The target is a bacterial FAS1-like dehydratase domain-containing protein. Its binding site is an exposed strand edge flanked by helices and loops.

Target sequence: MSAKGISKDLIGTKLDHYEFDVERGKIREFCQAIGETNPIYFDVEAAKKAGYEDTPAPPTYPTVIQFWGYPKIWQDMENMGVDTSRILHLKEKYTYLKPIYPGRVSSQGECINVTVGKMDTMTFKTTIKNAKGETIVEQEMSIFIRKPEA

The starting design is a 78-residue minibinder: GDEIWIGSYEADNGQRVLVIATLKEDGSFEIDFIYEDVDNLPDTDTRLSKFREEDGNVVVVIYDEDGRELAVVTAVPQ

Every structure and binding outcome described here is computed rather than measured.

## Trial 1: Y35->I

Binder Y35 rests against target L88 and F144 and hydrogen-bonds to the H89 backbone. Is predicted binding enhanced by Y35->I?

No, it is diminished, and no reliable pose emerges. Isoleucine probably lacks the reach of tyrosine, and it has no hydroxyl.

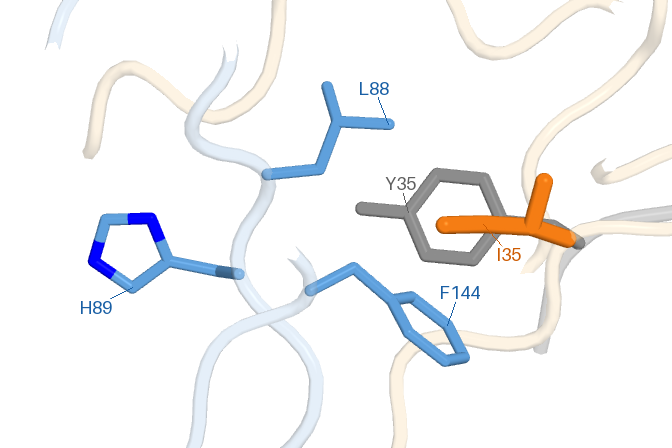
Y35->I overlaid on the earlier pose, with the old side chain gray, the new one orange, and target L88, H89 and F144 blue. These views use one predicted model apiece and draw its polar contacts as dashes; the description keeps to bonds found in a majority of the models.

## Trial 2: F29->Q

Binder F29 pairs its backbone with target Y94 and lies against it. Does F29->Q leave predicted binding increased, decreased or unchanged?

Decreased, with the binder's placement uncertain. Glutamine can make the same backbone bond, so the missing hydrophobic ring is the likely cause.

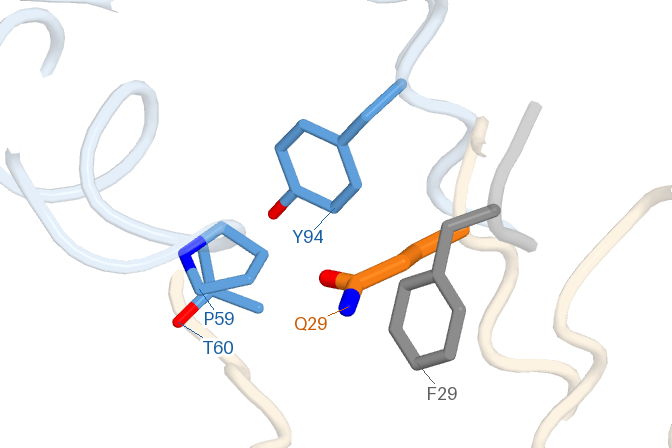
F29->Q overlaid on the earlier pose, near target P59, T60 and Y94.

## Trial 3: I31->N

Binder I31 shares a backbone hydrogen bond with target E92. Is I31->N expected to give the target a stronger partner than the working design?

No, a weaker one, without a dependable pose. Asparagine suits strands less than isoleucine does, which may loosen the pairing.

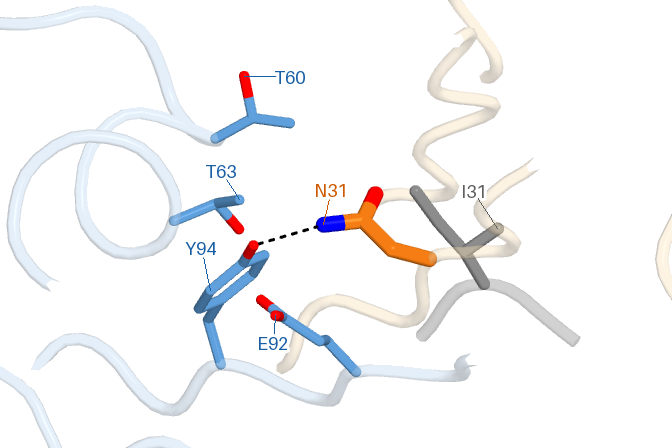
I31->N near target T60, T63, E92 and Y94.

## Trial 4: K50->V

Binder K50 only grazes the target's helical residues F30, I34 and T60. How would you characterise the effect of K50->V?

Favourable: predicted binding improves, and the substitution joins the working design. V50 sits against target T60 and hydrogen-bonds to it through its backbone. Binder D32 gains a salt bridge to target K91 and binder T44 engages target S85, while binder D43 loses its bond to target R146. Valine probably steadies its strand and fits this largely nonpolar patch better than lysine.

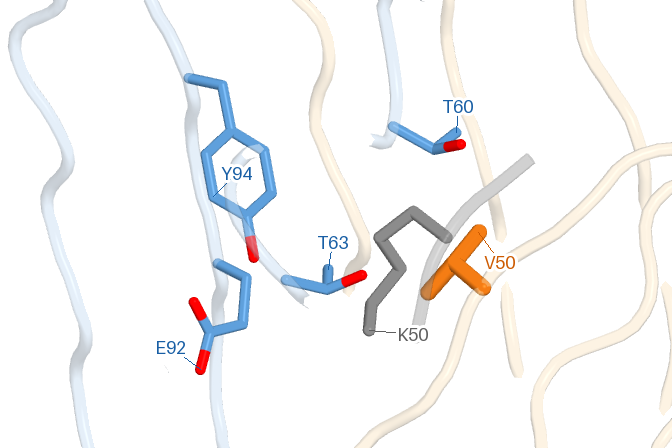
K50->V near target T60, T63, E92 and Y94.

## Trial 5: T46->Y

Binder loop residue T46 now leans on target W74. Does T46->Y enhance predicted binding?

No, it is greatly diminished, and the complex cannot be modelled with confidence. The ring may be too bulky for this spot.

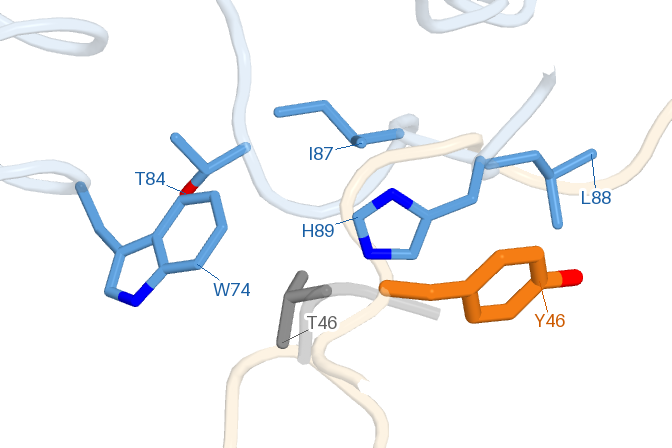
T46->Y overlaid on the earlier pose, near target W74, I87 and H89.

## Trial 6: D43->Y

Binder loop residue D43 lightly brushes target L88 and R146. Is predicted binding increased, decreased or unchanged by D43->Y?

Sharply decreased, with no reliable pose. Such faint contacts do not explain the loss, though aspartate may shape the loop or complement the arginine's charge.

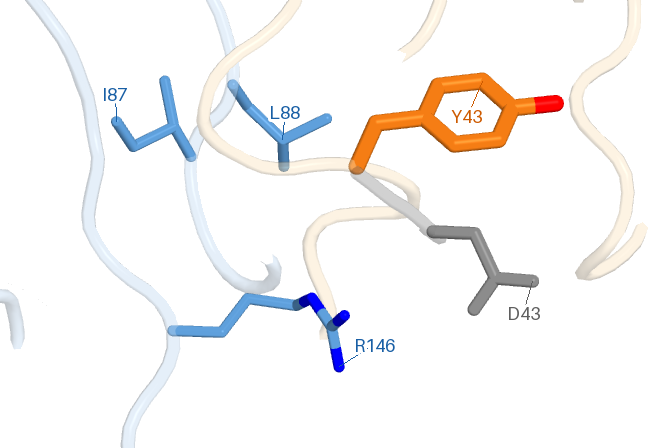
D43->Y overlaid on the earlier pose, near target I87, L88 and R146.

## Trial 7: L41->F

Binder loop residue L41 nestles among target L88, F144 and R146. Would L41->F make a stronger predicted partner?

No, a far weaker one, whose position is uncertain. A larger, rigid ring probably cannot fit where leucine does.

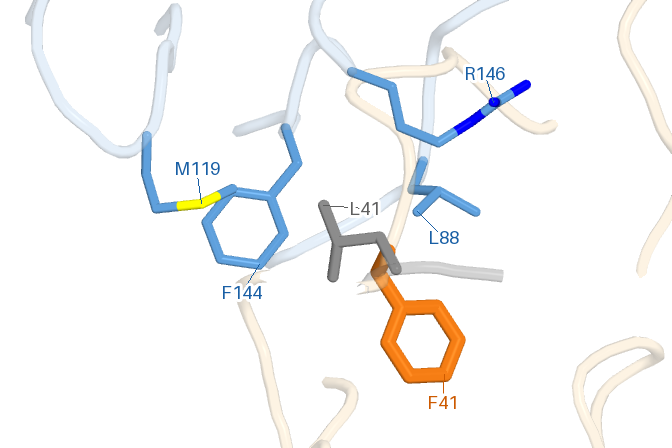
L41->F overlaid on the earlier pose, near target L88, F144 and R146.

## Trial 8: Y35->F

Binder Y35 still touches target L88 and F144 and bonds to the H89 backbone. What is the effect of Y35->F?

Unfavourable: predicted binding suffers, and no trustworthy pose results. Only the hydroxyl is removed, suggesting that both this variant and Y35->I miss its hydrogen bond.

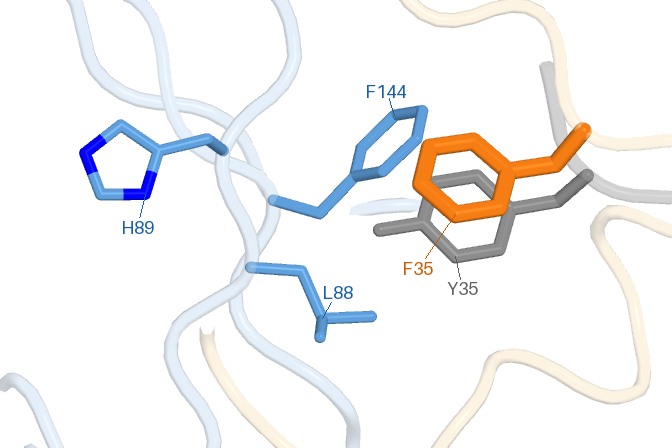
Y35->F near target L88, H89 and F144.

## Trial 9: T46->E

Binder T46 remains against target W74. Is modelled binding enhanced by T46->E?

No, it is greatly diminished, and the binder has no clear placement. Glutamate and tyrosine are both larger than threonine, so crowding is a plausible shared cause.

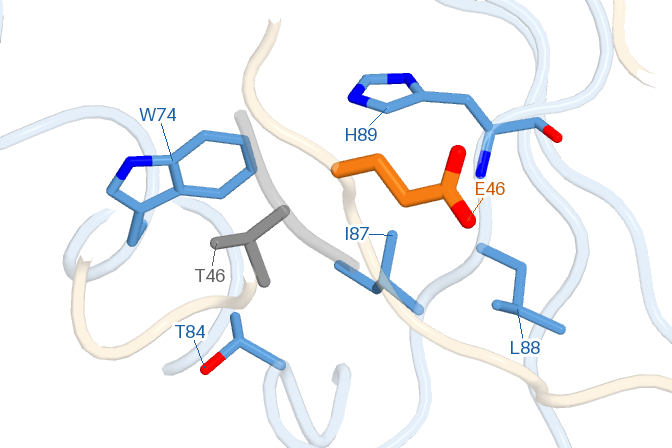
T46->E overlaid on the earlier pose, near target W74, T84 and H89.

## Trial 10: E30->Q

Binder E30, on the pairing strand, forms salt bridges with target K91 and K93. Does E30->Q leave predicted binding increased, decreased or unchanged?

Strongly decreased, leaving the pose in doubt. Glutamine is similar in size but neutral, which points to a need for negative charge opposite these lysines.

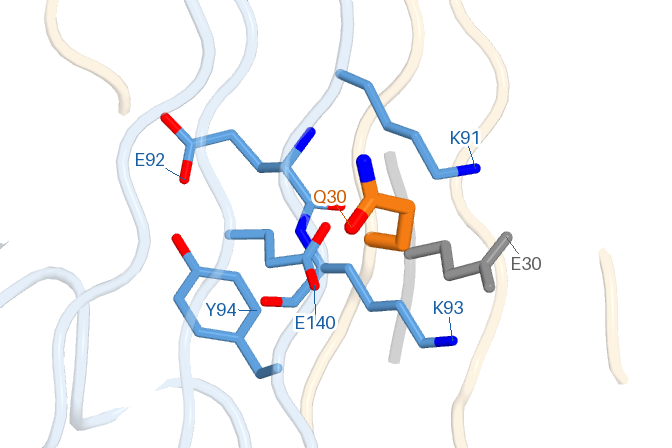
E30->Q overlaid on the earlier pose, near target K91, E92 and K93.

## Trial 11: P42->A

Binder P42 touches target L88, and its backbone hydrogen-bonds to target R146. Is P42->A expected to give a stronger partner?

No, a much weaker one, with no dependable model of the complex. Proline's ring likely holds the loop in shape for both contacts.

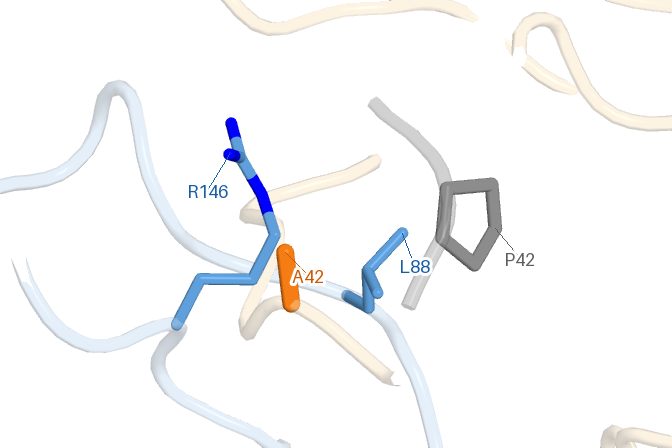
P42->A overlaid on the earlier pose, near target L88 and R146.

## Trial 12: D45->I

Binder loop residue D45 lies against target L88 and H89 and hydrogen-bonds to the target backbone at I87 and H89. How would you characterise D45->I?

Unfavourable: predicted binding suffers badly, and the pose is unresolved. Isoleucine's branched, nonpolar side chain may be awkward in a loop running beside polar backbone groups.

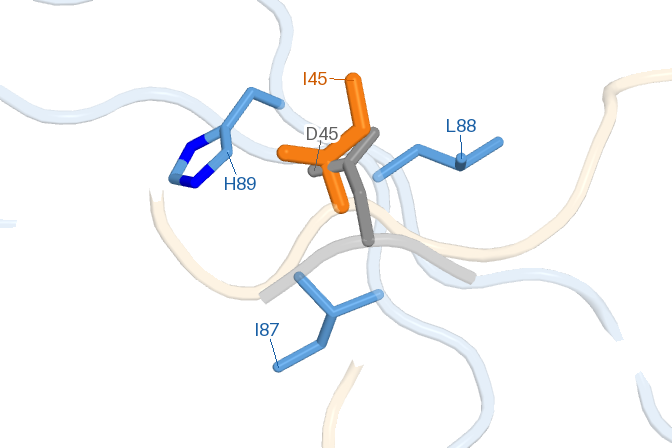
D45->I overlaid on the earlier pose, near target I87, L88 and H89.

## Trial 13: P42->F

Binder P42 still contacts target L88 and R146. Does P42->F enhance predicted binding?

No, it is greatly diminished, again without a reliable pose. With both small and large replacements faring poorly, proline's backbone constraint seems to be what matters.

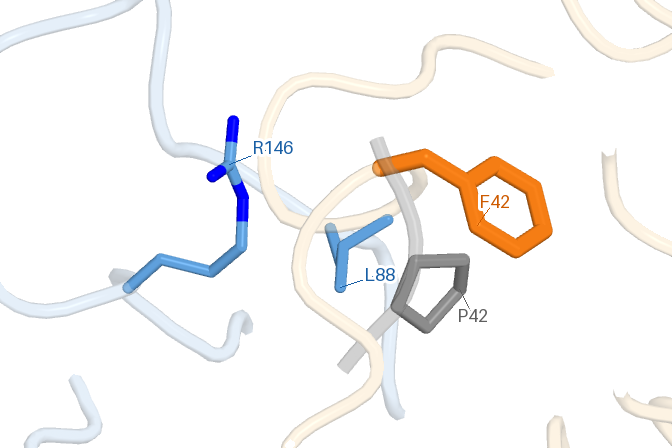
P42->F overlaid on the earlier pose, near target L88 and R146.

## Trial 14: D45->S

Binder D45 retains its contacts with target I87, L88 and H89. Is predicted binding increased, decreased or unchanged by D45->S?

Increased, and the substitution is carried forward. S45 lies against target S85 and R86, while binder T46 takes over the bonds to the target backbone at I87 and H89. Binder D43 regains its bond to target R146, though binder Y35 and T44 lose contact with target L88 and S85 respectively. Unlike isoleucine, small, polar serine may let the loop settle into a better arrangement.

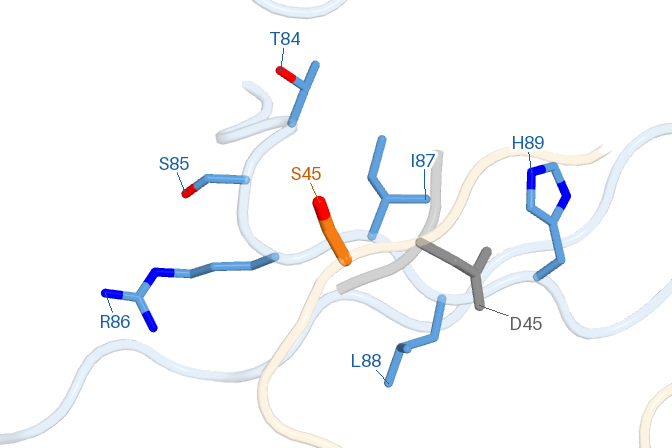
D45->S near target S85, R86, I87 and H89.

## Trial 15: R47->L

Binder strand residue R47 rests on target W74 and hydrogen-bonds to the T84 backbone. Would R47->L give a stronger predicted partner than the working design?

No, a far weaker one. L47 touches target F67 and W74, but the hydrogen bond is gone, and binder S45 loses contact with target S85 and R86. Arginine's polar tip probably anchors the adjoining loop in a way that hydrophobic contact cannot replace.

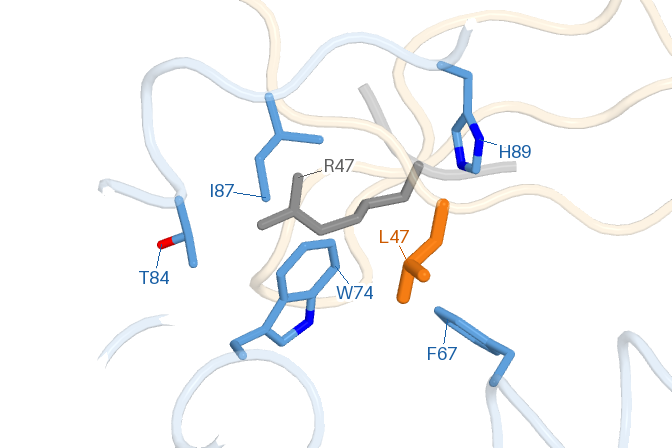
R47->L near target F67, W74 and T84.

## Trial 16: S49->V

Binder strand residue S49 scarcely reaches target T63. What is the effect of S49->V?

Favourable: predicted binding improves greatly, and the working design takes the substitution. V49 presses against target H89, binder T46 gains a hydrogen bond to that histidine, and binder F51 meets target Y94. Valine likely fills space and stiffens the strand. This apparently outweighs some costs: binder E30 loses its salt bridge to target K93, binder E65 leaves target S85, and binder D43 nears the like charge of target E149.

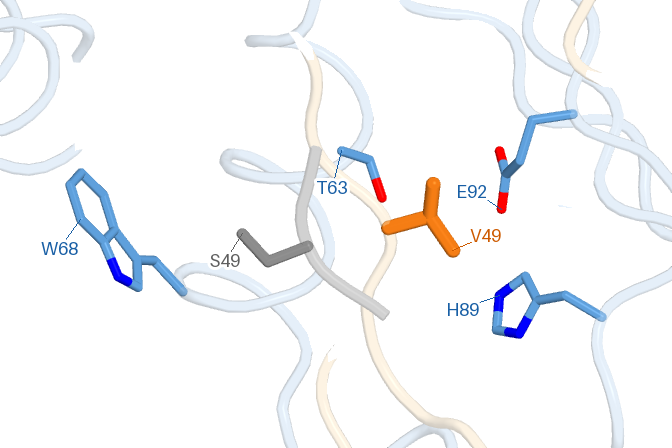
S49->V near target T63, W68, H89 and E92.

## Trial 17: F33->I

Binder F33 lies against target H89 and L90 and pairs with the L90 backbone. Is predicted binding enhanced by F33->I?

No, it is essentially unaltered, so F33 stays. I33 keeps the same contacts, suggesting that the ring is dispensable. Other shifts may cancel out. Binder E30 regains its bridge to target K93, and binder Y35 and V49 touch target L90 and E92 respectively, but hydrogen bonds from binder Y35 to target H89 and from binder R47 to target T84 are lost.

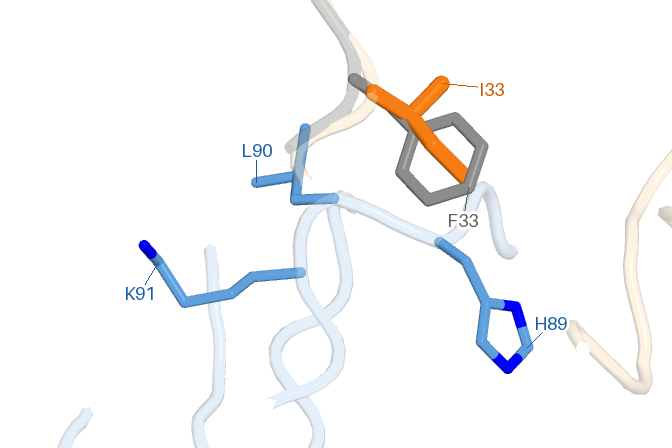
F33->I near target H89, L90 and K91.

## The final design

The best design in the series carries D45->S/S49->V/K50->V and is predicted to bind far better than the start.

Final sequence: GDEIWIGSYEADNGQRVLVIATLKEDGSFEIDFIYEDVDNLPDTSTRLVVFREEDGNVVVVIYDEDGRELAVVTAVPQ

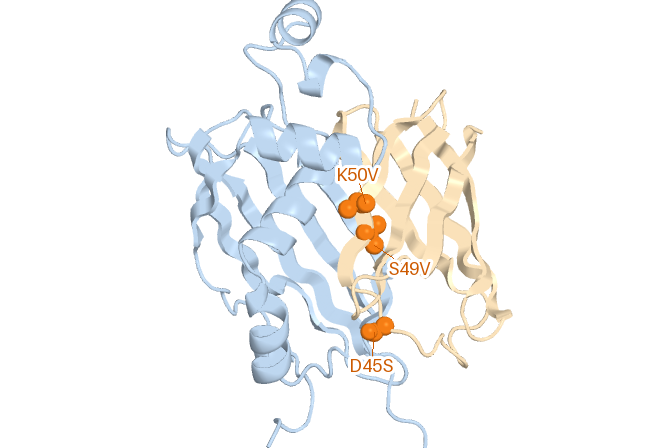
The final complex, with the target pale blue, the binder pale orange, and the D45->S/S49->V/K50->V side chains as orange spheres.

## What this target wants

The predictions favour a binder strand that pairs with target L90, E92 and Y94. Along it, they prefer hydrophobic F29 and I31, phenylalanine or isoleucine at 33, acidic E30 and D32 facing the target's lysines, and Y35 with its hydroxyl intact.

In the binder loop around target L88 and R146, they favour leucine at 41, proline at 42, aspartate at 43, and small polar residues at 45 and 46. On the next binder strand, they favour R47 reaching target W74 and T84, with valines at 49 and 50 against target H89 and T60.

The models argue against crowding the binder loop with larger side chains, replacing its proline, removing the charge of binder E30 or R47, or putting polar amides at binder positions 29 and 31.